Scientist: The target is a PadR family transcriptional regulator from the Terrabacteria group, possibly just one domain of it. Where does our antibody Fv sit?

Colleague: Across several helices and the neighbouring loops and strands. The structures are computed, and every effect on binding is inferred from those models rather than measured.

Scientist: Here is the target: MQAQMKRGLLDVCVLAALAHGDSYGYQIIKDVPQTLALSESTLYPILRRLSKQGALREYSKEHNGRLRKYYSLTDEGRQQLQSFAADADQIEDVLNYVREGARR

And the starting antibody, numbered sequentially along each chain: VH: QVQLVQSGAEVKKPGSSVKVSCKASGYNIAEEHTHWVRQAPGQGLEWIGYIRLLFRKREYNQNFKDKATITADESTNTAYMELSSLRSEDTAFYFCARGPEAFDYWGQGTTVTVSS VL: DIQLTQSPSSLSASVGDRVTMSCKSSQSLLLIYEGENILAWYQQKPGKAPKLLIYWANVLESGVPSRFSGSGSGTDFTLTISSLQPEDIATYYCHQSYTPVTFGGGTKLEIK

Predicted starting complex, target first:
């Protein structure tokens, strides 16, 4: 998969992993589709970028004397996810067109 | 209080299938990772796979991709594991467990015996 | 796939002894950005499900006696029982949770 396309898909997949409630880095890695091969080194730059954009907020939560970073989806982040999802039928049509071309 | 209760022991013939259930109490099974682990008699622990129902995500150990099917039903708060084309080497204890990074709660285990 | 090698495979000790056992990983288990190792230790008695003792390599699970402790980072990990008790007869497994999940081969602990 081309790096630019993968990067755009990963951003929305990370937002989607937060759509059902707050999560943390390791759980986000487990929850994103395995075909995208999300790793820590890929995830944390995405989290930083999305936080800087205001799409998510980070906070710390104590667990047995240790702090773990959690992430929550902001209203801006939810709008970004919903905007991408609203184009899903158009994206699917483009993919079908490409697949038919490759069969020829 | 968190608890996982599995279905009872099964005796099966080679070539048949079995479906083991794992009913969760004290939490919503859709919101957690549910793993399946087997232990052949006198042997160690072997990971089969997991389900994360909220994201419609399943992962399998490559050795079990054609053997096991993991599902879950949120309305009954129950996870399932079906084993197909049973062979004698599938005789084992089968456990469900809650993750994602450490398995803090385990079911009591289900013995599956495959014999002629 | 990450292999976990436990040693010794079996161990015999007396009540009151300090007991240690090893788990070695073929790859680092350190989550560099989170700063935690995704390694857990379990106790299993015959006919029973495993019981979580230690997670993140060194954090004691609630309700587990304080004589149990875990140490190590990266690839080398140790479970310690500071003063062995009769009820500690069991097999001990280490576990890592990267996909695919793997377990060590176990250390069987017996009382002399």

The first mutant changes VL Tyr33 to Phe and VL Asn58 to Tyr. Tyr33 lies against the target's Glu40, Ser41 and Tyr44, and Asn58 hydrogen-bonds to its Arg66. What happens?

Colleague: A predicted loss, so the parent sequence stays. Phe33 keeps those contacts, and Tyr58 keeps the bond while also leaning on Arg66. The contacts don't explain the loss, and neither change can be blamed alone.

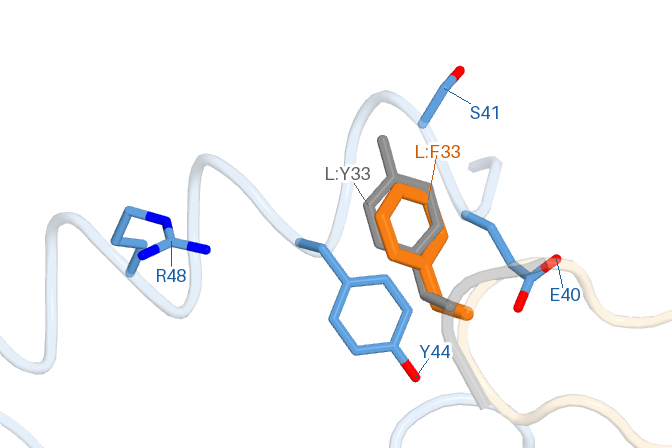
VL Tyr33 to Phe, with the old side chain gray, the new one orange, and target Glu40, Ser41, Tyr44 and Arg48 blue. These views use one predicted model apiece and draw its polar contacts as dashes; the discussion ignores those that don't recur across predictions.

Scientist: What about VH Leu54 to Asn, in CDR-H2? The leucine rests against target His20.

Colleague: It is predicted to be tolerated, with no advantage. Asn still touches His20 and adds a backbone hydrogen bond, so this spot seems not to require a hydrophobic side chain.

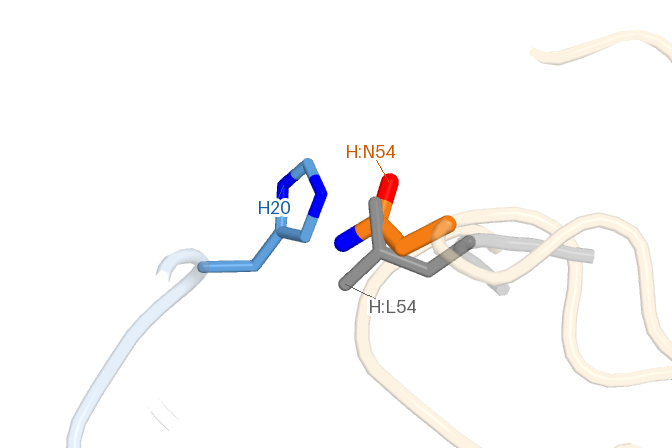
VH Leu54 to Asn beside target His20.

Scientist: In CDR-L1, take VL Leu31 to Ser with VL Tyr33 to Ala. Leu31 touches target Tyr26 and Glu40, and Tyr33 also bonds to Glu40 through its backbone.

Colleague: The modelled interaction holds level. Ser31 hydrogen-bonds to Glu40, and Ala33 touches Gly25 and Glu40. VL Glu34 loses its bond to Tyr44, but it and VH Pro100 settle against Tyr26, which may compensate.

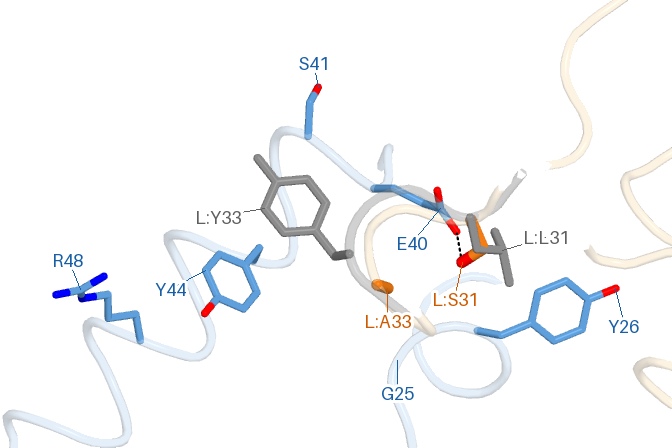
VL Leu31 to Ser and Tyr33 to Ala, near target Tyr26, Glu40 and Tyr44.

Scientist: And VH His33 to Tyr, in CDR-H1? The histidine contacts target Gln27 and hydrogen-bonds to Asp31.

Colleague: The modelled interaction gets stronger, and this becomes the parent sequence. Tyr keeps both contacts and reaches target Lys30, although VH Lys57 stops leaning on Asp31. The larger ring probably covers more of this helix, including the hydrocarbon stretch of the lysine.

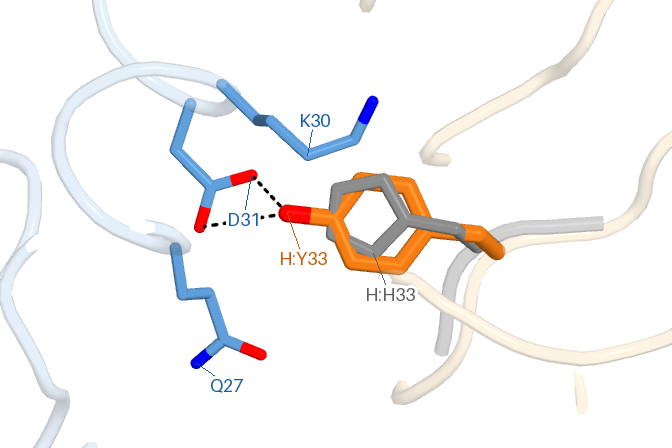
VH His33 to Tyr with target Gln27, Lys30 and Asp31.

Scientist: Next is VH Glu101 to Asp, in CDR-H3. The glutamate lies against target Tyr24 and Tyr26 and forms a salt bridge with Arg68.

Colleague: This mutant is expected to be a weaker binder. Asp retains the salt bridge and the Tyr26 contact, and hydrogen-bonds to Tyr24 instead of lying against it. The shorter side chain may fill the space less well in this parent sequence.

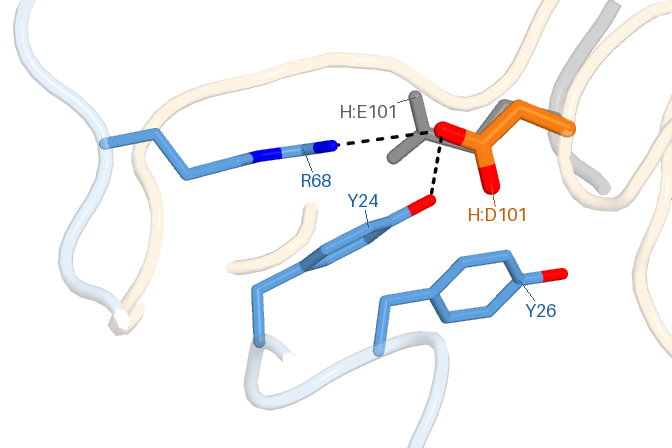
VH Glu101 to Asp among target Tyr24, Tyr26 and Arg68.

Scientist: Suppose VH Glu101 to Asp comes with VL Ile32 to Asn. Ile32 bonds to target Glu40 through its backbone.

Colleague: The pair is predicted to be damaging. Asn32 preserves the backbone bond, and Asp101 behaves as before. The aspartate could account for the loss, with no sign of rescue from Asn32.

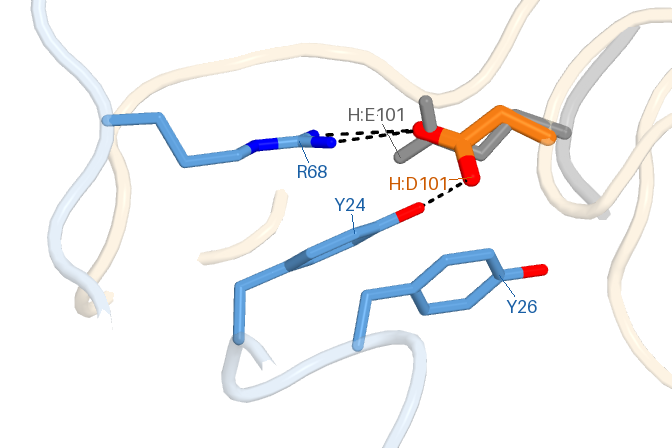
VH Glu101 to Asp, from the double mutant, with target Tyr24, Tyr26 and Arg68.

Scientist: How does VL Ser97 to Gly fare, in CDR-L3? The serine's side chain hydrogen-bonds to target Tyr26, and its backbone to Tyr26 and Lys30.

Colleague: Predicted binding is essentially unchanged. Gly keeps only the backbone bond to Tyr26, and VL Tyr98 eases off that ring. VH Tyr50 now meets Lys30 and VH Glu101 bonds to Tyr24, perhaps offsetting those losses.

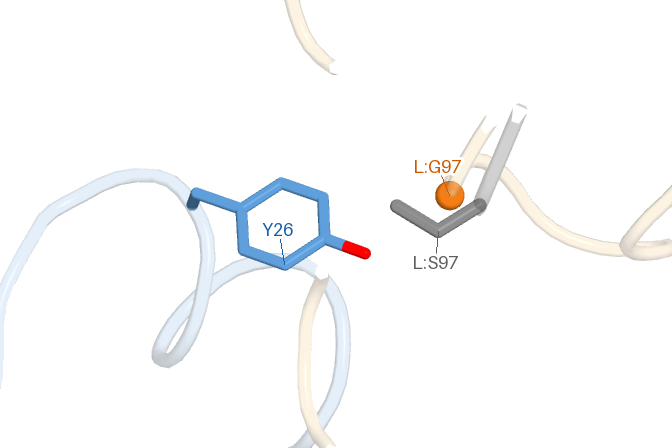
VL Ser97 to Gly beside target Tyr26.

Scientist: Then VH Phe55 to Val, in CDR-H2? The ring spans target Ala17, His20 and Asp31.

Colleague: It is predicted to be tolerated. Val reaches only Asp31, while VH Arg52 picks up Gln27. The ring's wider coverage appears dispensable.

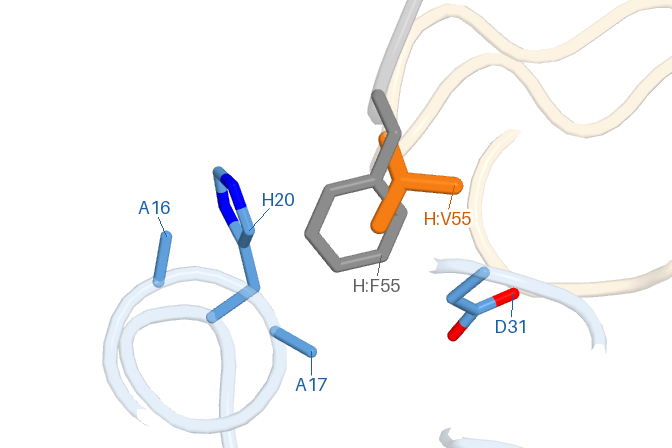
VH Phe55 to Val near target Ala16, Ala17, His20 and Asp31.

Scientist: What of VL Ile32 to Val, at that backbone bond to target Glu40?

Colleague: Neither a predicted gain nor a loss. The bond survives, as it does with Asn, presumably because it doesn't involve the side chain.

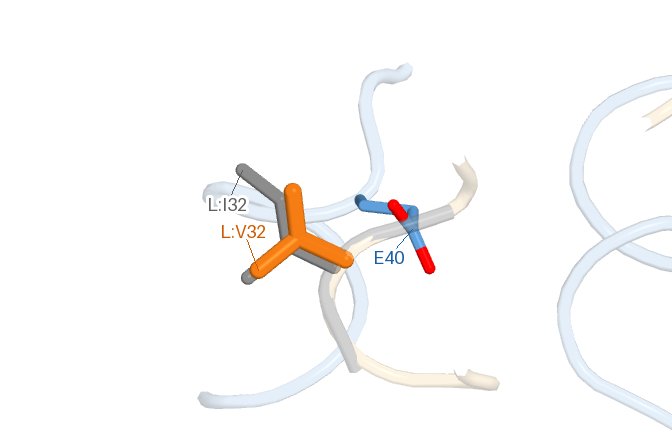
VL Ile32 to Val beside target Glu40.

Scientist: In CDR-H3, VH Pro100 only grazes target Tyr24, Tyr26, Gln27 and Lys30. What does Pro100 to Leu do?

Colleague: It gives a predicted gain and joins VH Tyr33 in the parent sequence. Leu nestles against Tyr26, Gln27 and Lys30, and VH Glu101 bonds to Tyr24, though Tyr33 gives up its packing against Gln27 and Lys30. The longer hydrophobic side chain likely fills space that proline leaves open.

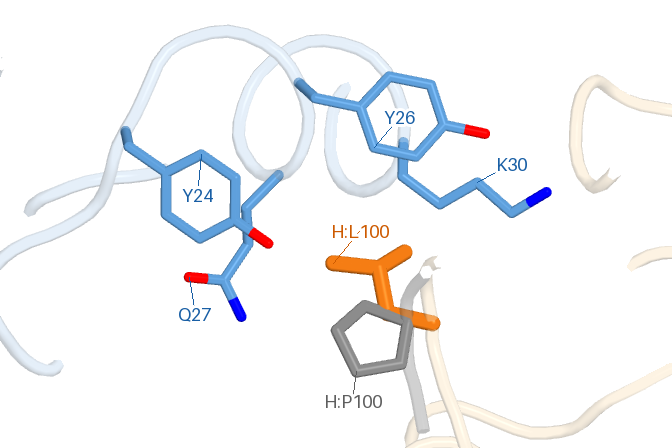
VH Pro100 to Leu among target Tyr24, Tyr26, Gln27 and Lys30.

Scientist: Now VL Ser97 to Val, where the serine bonds to target Tyr26 and Lys30?

Colleague: The modelled interaction is about as strong as before. Val keeps only the backbone bond to Lys30. VL Glu34 and Tyr98 also lose bonds to Tyr26, while Glu34 and VH Leu100 gain contact with Tyr24. As with Gly, the serine hydroxyl looks optional.

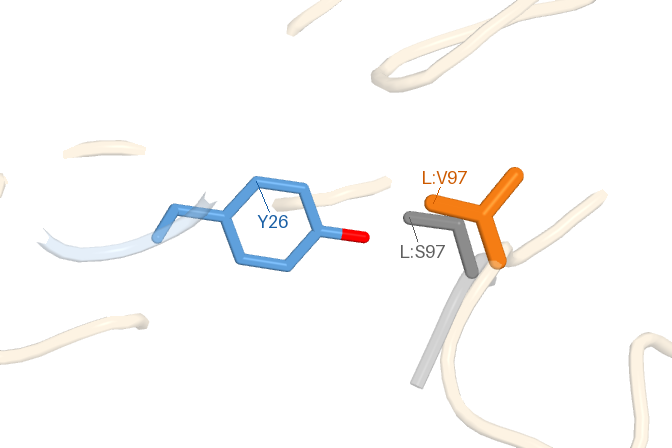
VL Ser97 to Val beside target Tyr26.

Scientist: And VL Ile38 to Val? That CDR-L1 residue leans on target Tyr26.

Colleague: No real difference is predicted. Val still reaches the ring, so the extra carbon probably adds little.

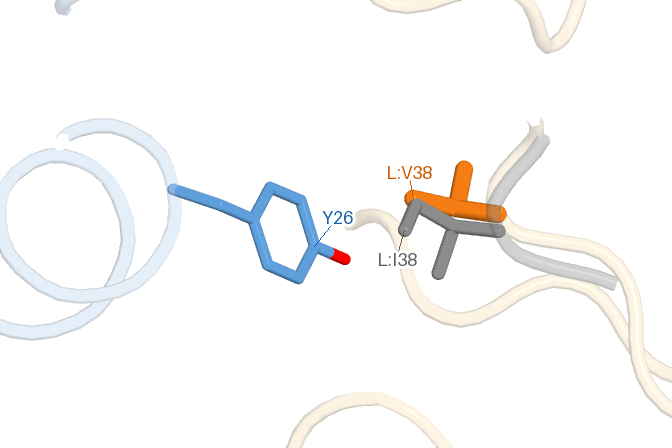
VL Ile38 to Val against target Tyr26.

Scientist: Consider VH Tyr33 to Phe. In the current parent sequence, the tyrosine hydrogen-bonds to target Gln27 and Asp31.

Colleague: That is predicted to be tolerated. Phe loses those bonds but lies against Lys30, and VL Trp56 gains contact with Arg66. This suggests that the large ring matters more than its hydroxyl.

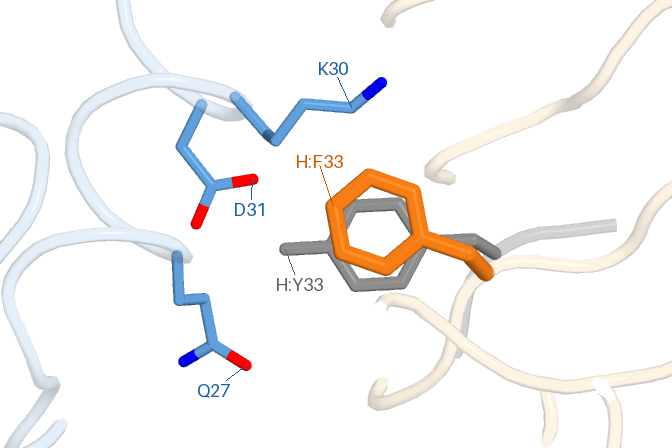
VH Tyr33 to Phe with target Gln27, Lys30 and Asp31.

Scientist: What if VH Arg52 to Lys accompanies VH Phe55 to Val? Arg52 forms a salt bridge with target Asp31, and Phe55 covers Ala17, His20 and Asp31.

Colleague: Expected binding stays comparable. Lys preserves the salt bridge, Val touches His20 and Asp31, and VH Tyr33 regains Lys30. Keeping the charge pair may be enough here.

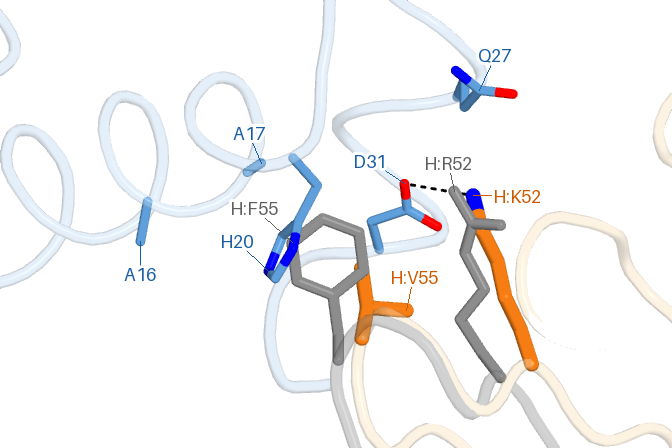
VH Arg52 to Lys and Phe55 to Val, near target Ala17, His20 and Asp31.

Scientist: Take VL Leu31 to Asn with VL Tyr55 to Thr. Leu31 contacts target Tyr26 and Glu40, while Tyr55, in the framework, hydrogen-bonds to Asn64.

Colleague: Together they are predicted to be neutral. Asn31 bonds to Glu40, but VL Ile32 and Tyr33 lose their backbone bonds to it, and Thr55 makes no lasting contact. VL Glu34 settles against Tyr26. These edges of the interface seem adaptable.

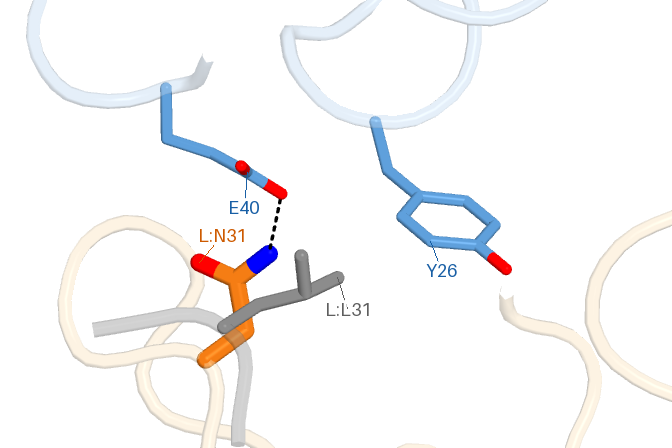
VL Leu31 to Asn near target Tyr26 and Glu40.

Scientist: And VH Arg52 to Lys alone, at the salt bridge with target Asp31?

Colleague: The prediction hardly moves. The bridge persists, VH Tyr33 bonds to the backbone of Lys30 and Asp31, and VL Tyr98 loses its bond to Tyr26. Either positive side chain appears to serve.

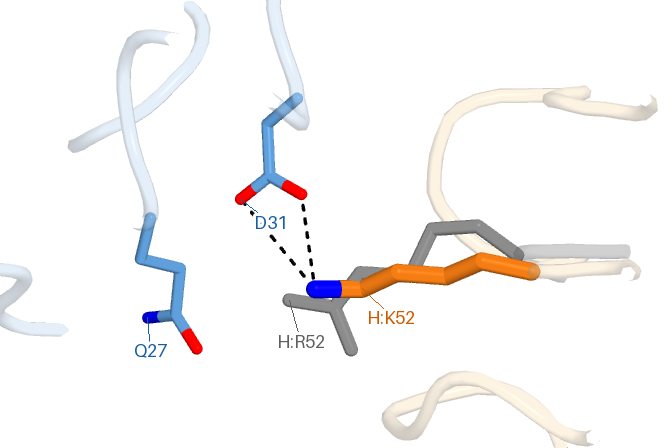
VH Arg52 to Lys near target Gln27 and Asp31.

Scientist: How about VH Glu101 to Asp with VL Glu36 to Ile? Glu101 contacts target Tyr24, Tyr26 and Arg68, and Glu36, in CDR-L1, forms a salt bridge with Arg66.

Colleague: The combination is predicted to be advantageous, and both changes enter the parent sequence. Asp101 leaves Tyr26 but holds Tyr24 and the Arg68 salt bridge. Ile36 gives up Arg66 to lie against Arg68. VH Tyr33 again rests on Gln27 and Lys30, and VH Glu59 bonds to Gln34.

Scientist: Yet Asp101 alone is a predicted loss. Is the isoleucine responsible?

Colleague: Possibly, since it could cover the arginine's hydrocarbon stem and reduce crowding of negative charges. But Ile36 never appears alone, and the earlier Asp101 mutants lack VH Leu100, so the credit can't be assigned.

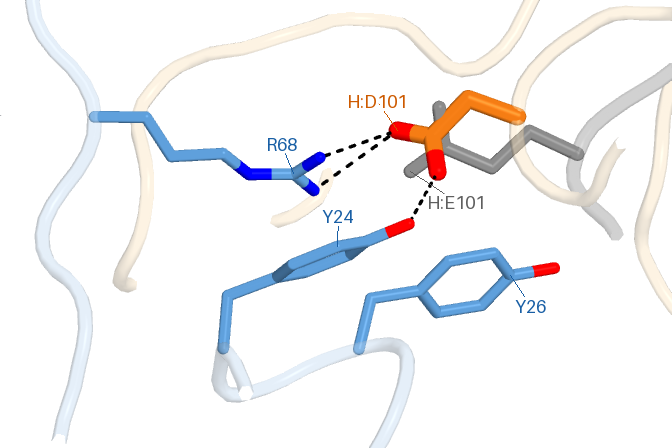
VH Glu101 to Asp, from the mutant with VL Ile36, near target Tyr24, Tyr26 and Arg68.

Scientist: What about VL Tyr98 to Phe, in CDR-L3? It lies against target Tyr26 and bonds to it through the backbone.

Colleague: It is predicted to be tolerated, and the parent sequence stays. Phe keeps both contacts, neither of which seems to need the hydroxyl, though VH Asp101 stops resting on Tyr24.

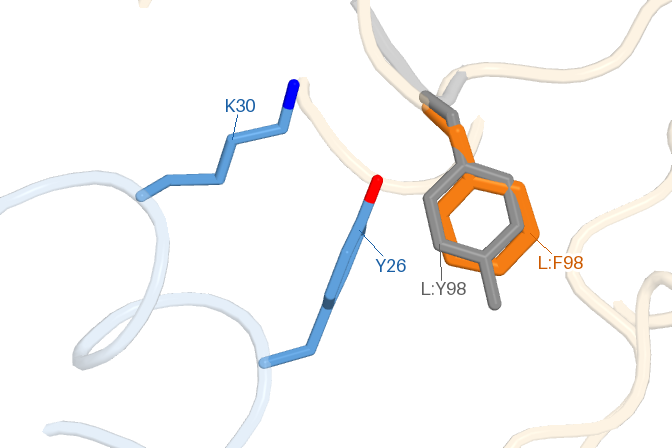
VL Tyr98 to Phe near target Tyr26 and Lys30.

Scientist: Which design comes out best overall?

Colleague: The one carrying VH His33 to Tyr, Pro100 to Leu and Glu101 to Asp, plus VL Glu36 to Ile. It is expected to be a far stronger binder than the start, and its interface is modelled with confidence.

Its sequence is: VH: QVQLVQSGAEVKKPGSSVKVSCKASGYNIAEEYTHWVRQAPGQGLEWIGYIRLLFRKREYNQNFKDKATITADESTNTAYMELSSLRSEDTAFYFCARGLDAFDYWGQGTTVTVSS VL: DIQLTQSPSSLSASVGDRVTMSCKSSQSLLLIYEGINILAWYQQKPGKAPKLLIYWANVLESGVPSRFSGSGSGTDFTLTISSLQPEDIATYYCHQSYTPVTFGGGTKLEIK

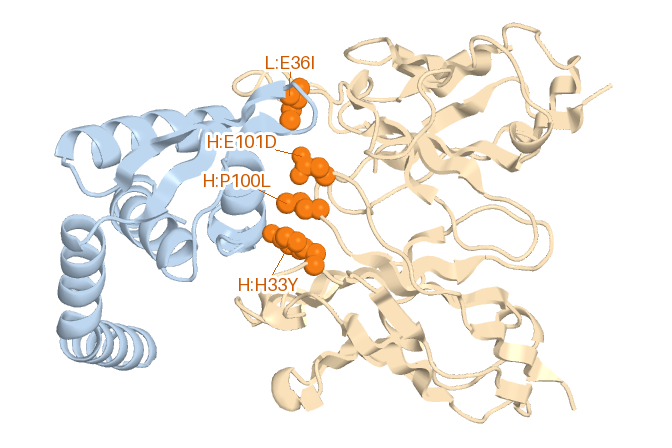
The final complex, with the target pale blue, the antibody pale orange and the changed side chains as orange spheres.

Scientist: So what does this target want from a binder?

Colleague: The predictions favor close coverage of the helix bearing target Tyr26, Gln27 and Lys30, using a large aromatic ring at VH 33 and a hydrophobic side chain such as Leu at VH 100. VL Ile38 and Tyr98 also surround Tyr26. The favored designs keep a positive residue at VH 52 facing Asp31, and acidic residues at VH 101 and VL 34 facing Arg68, where VL Ile36 and Trp56 add nonpolar contact.

The models allow latitude at VH 54 and 55 and VL 97, where adding a hydrogen bond or trimming a side chain brings no predicted gain. They argue against pairing VL Phe33 with Tyr58, and against shortening VH Glu101 to Asp without VH Leu100 and VL Ile36, the only setting in which it comes with a predicted gain.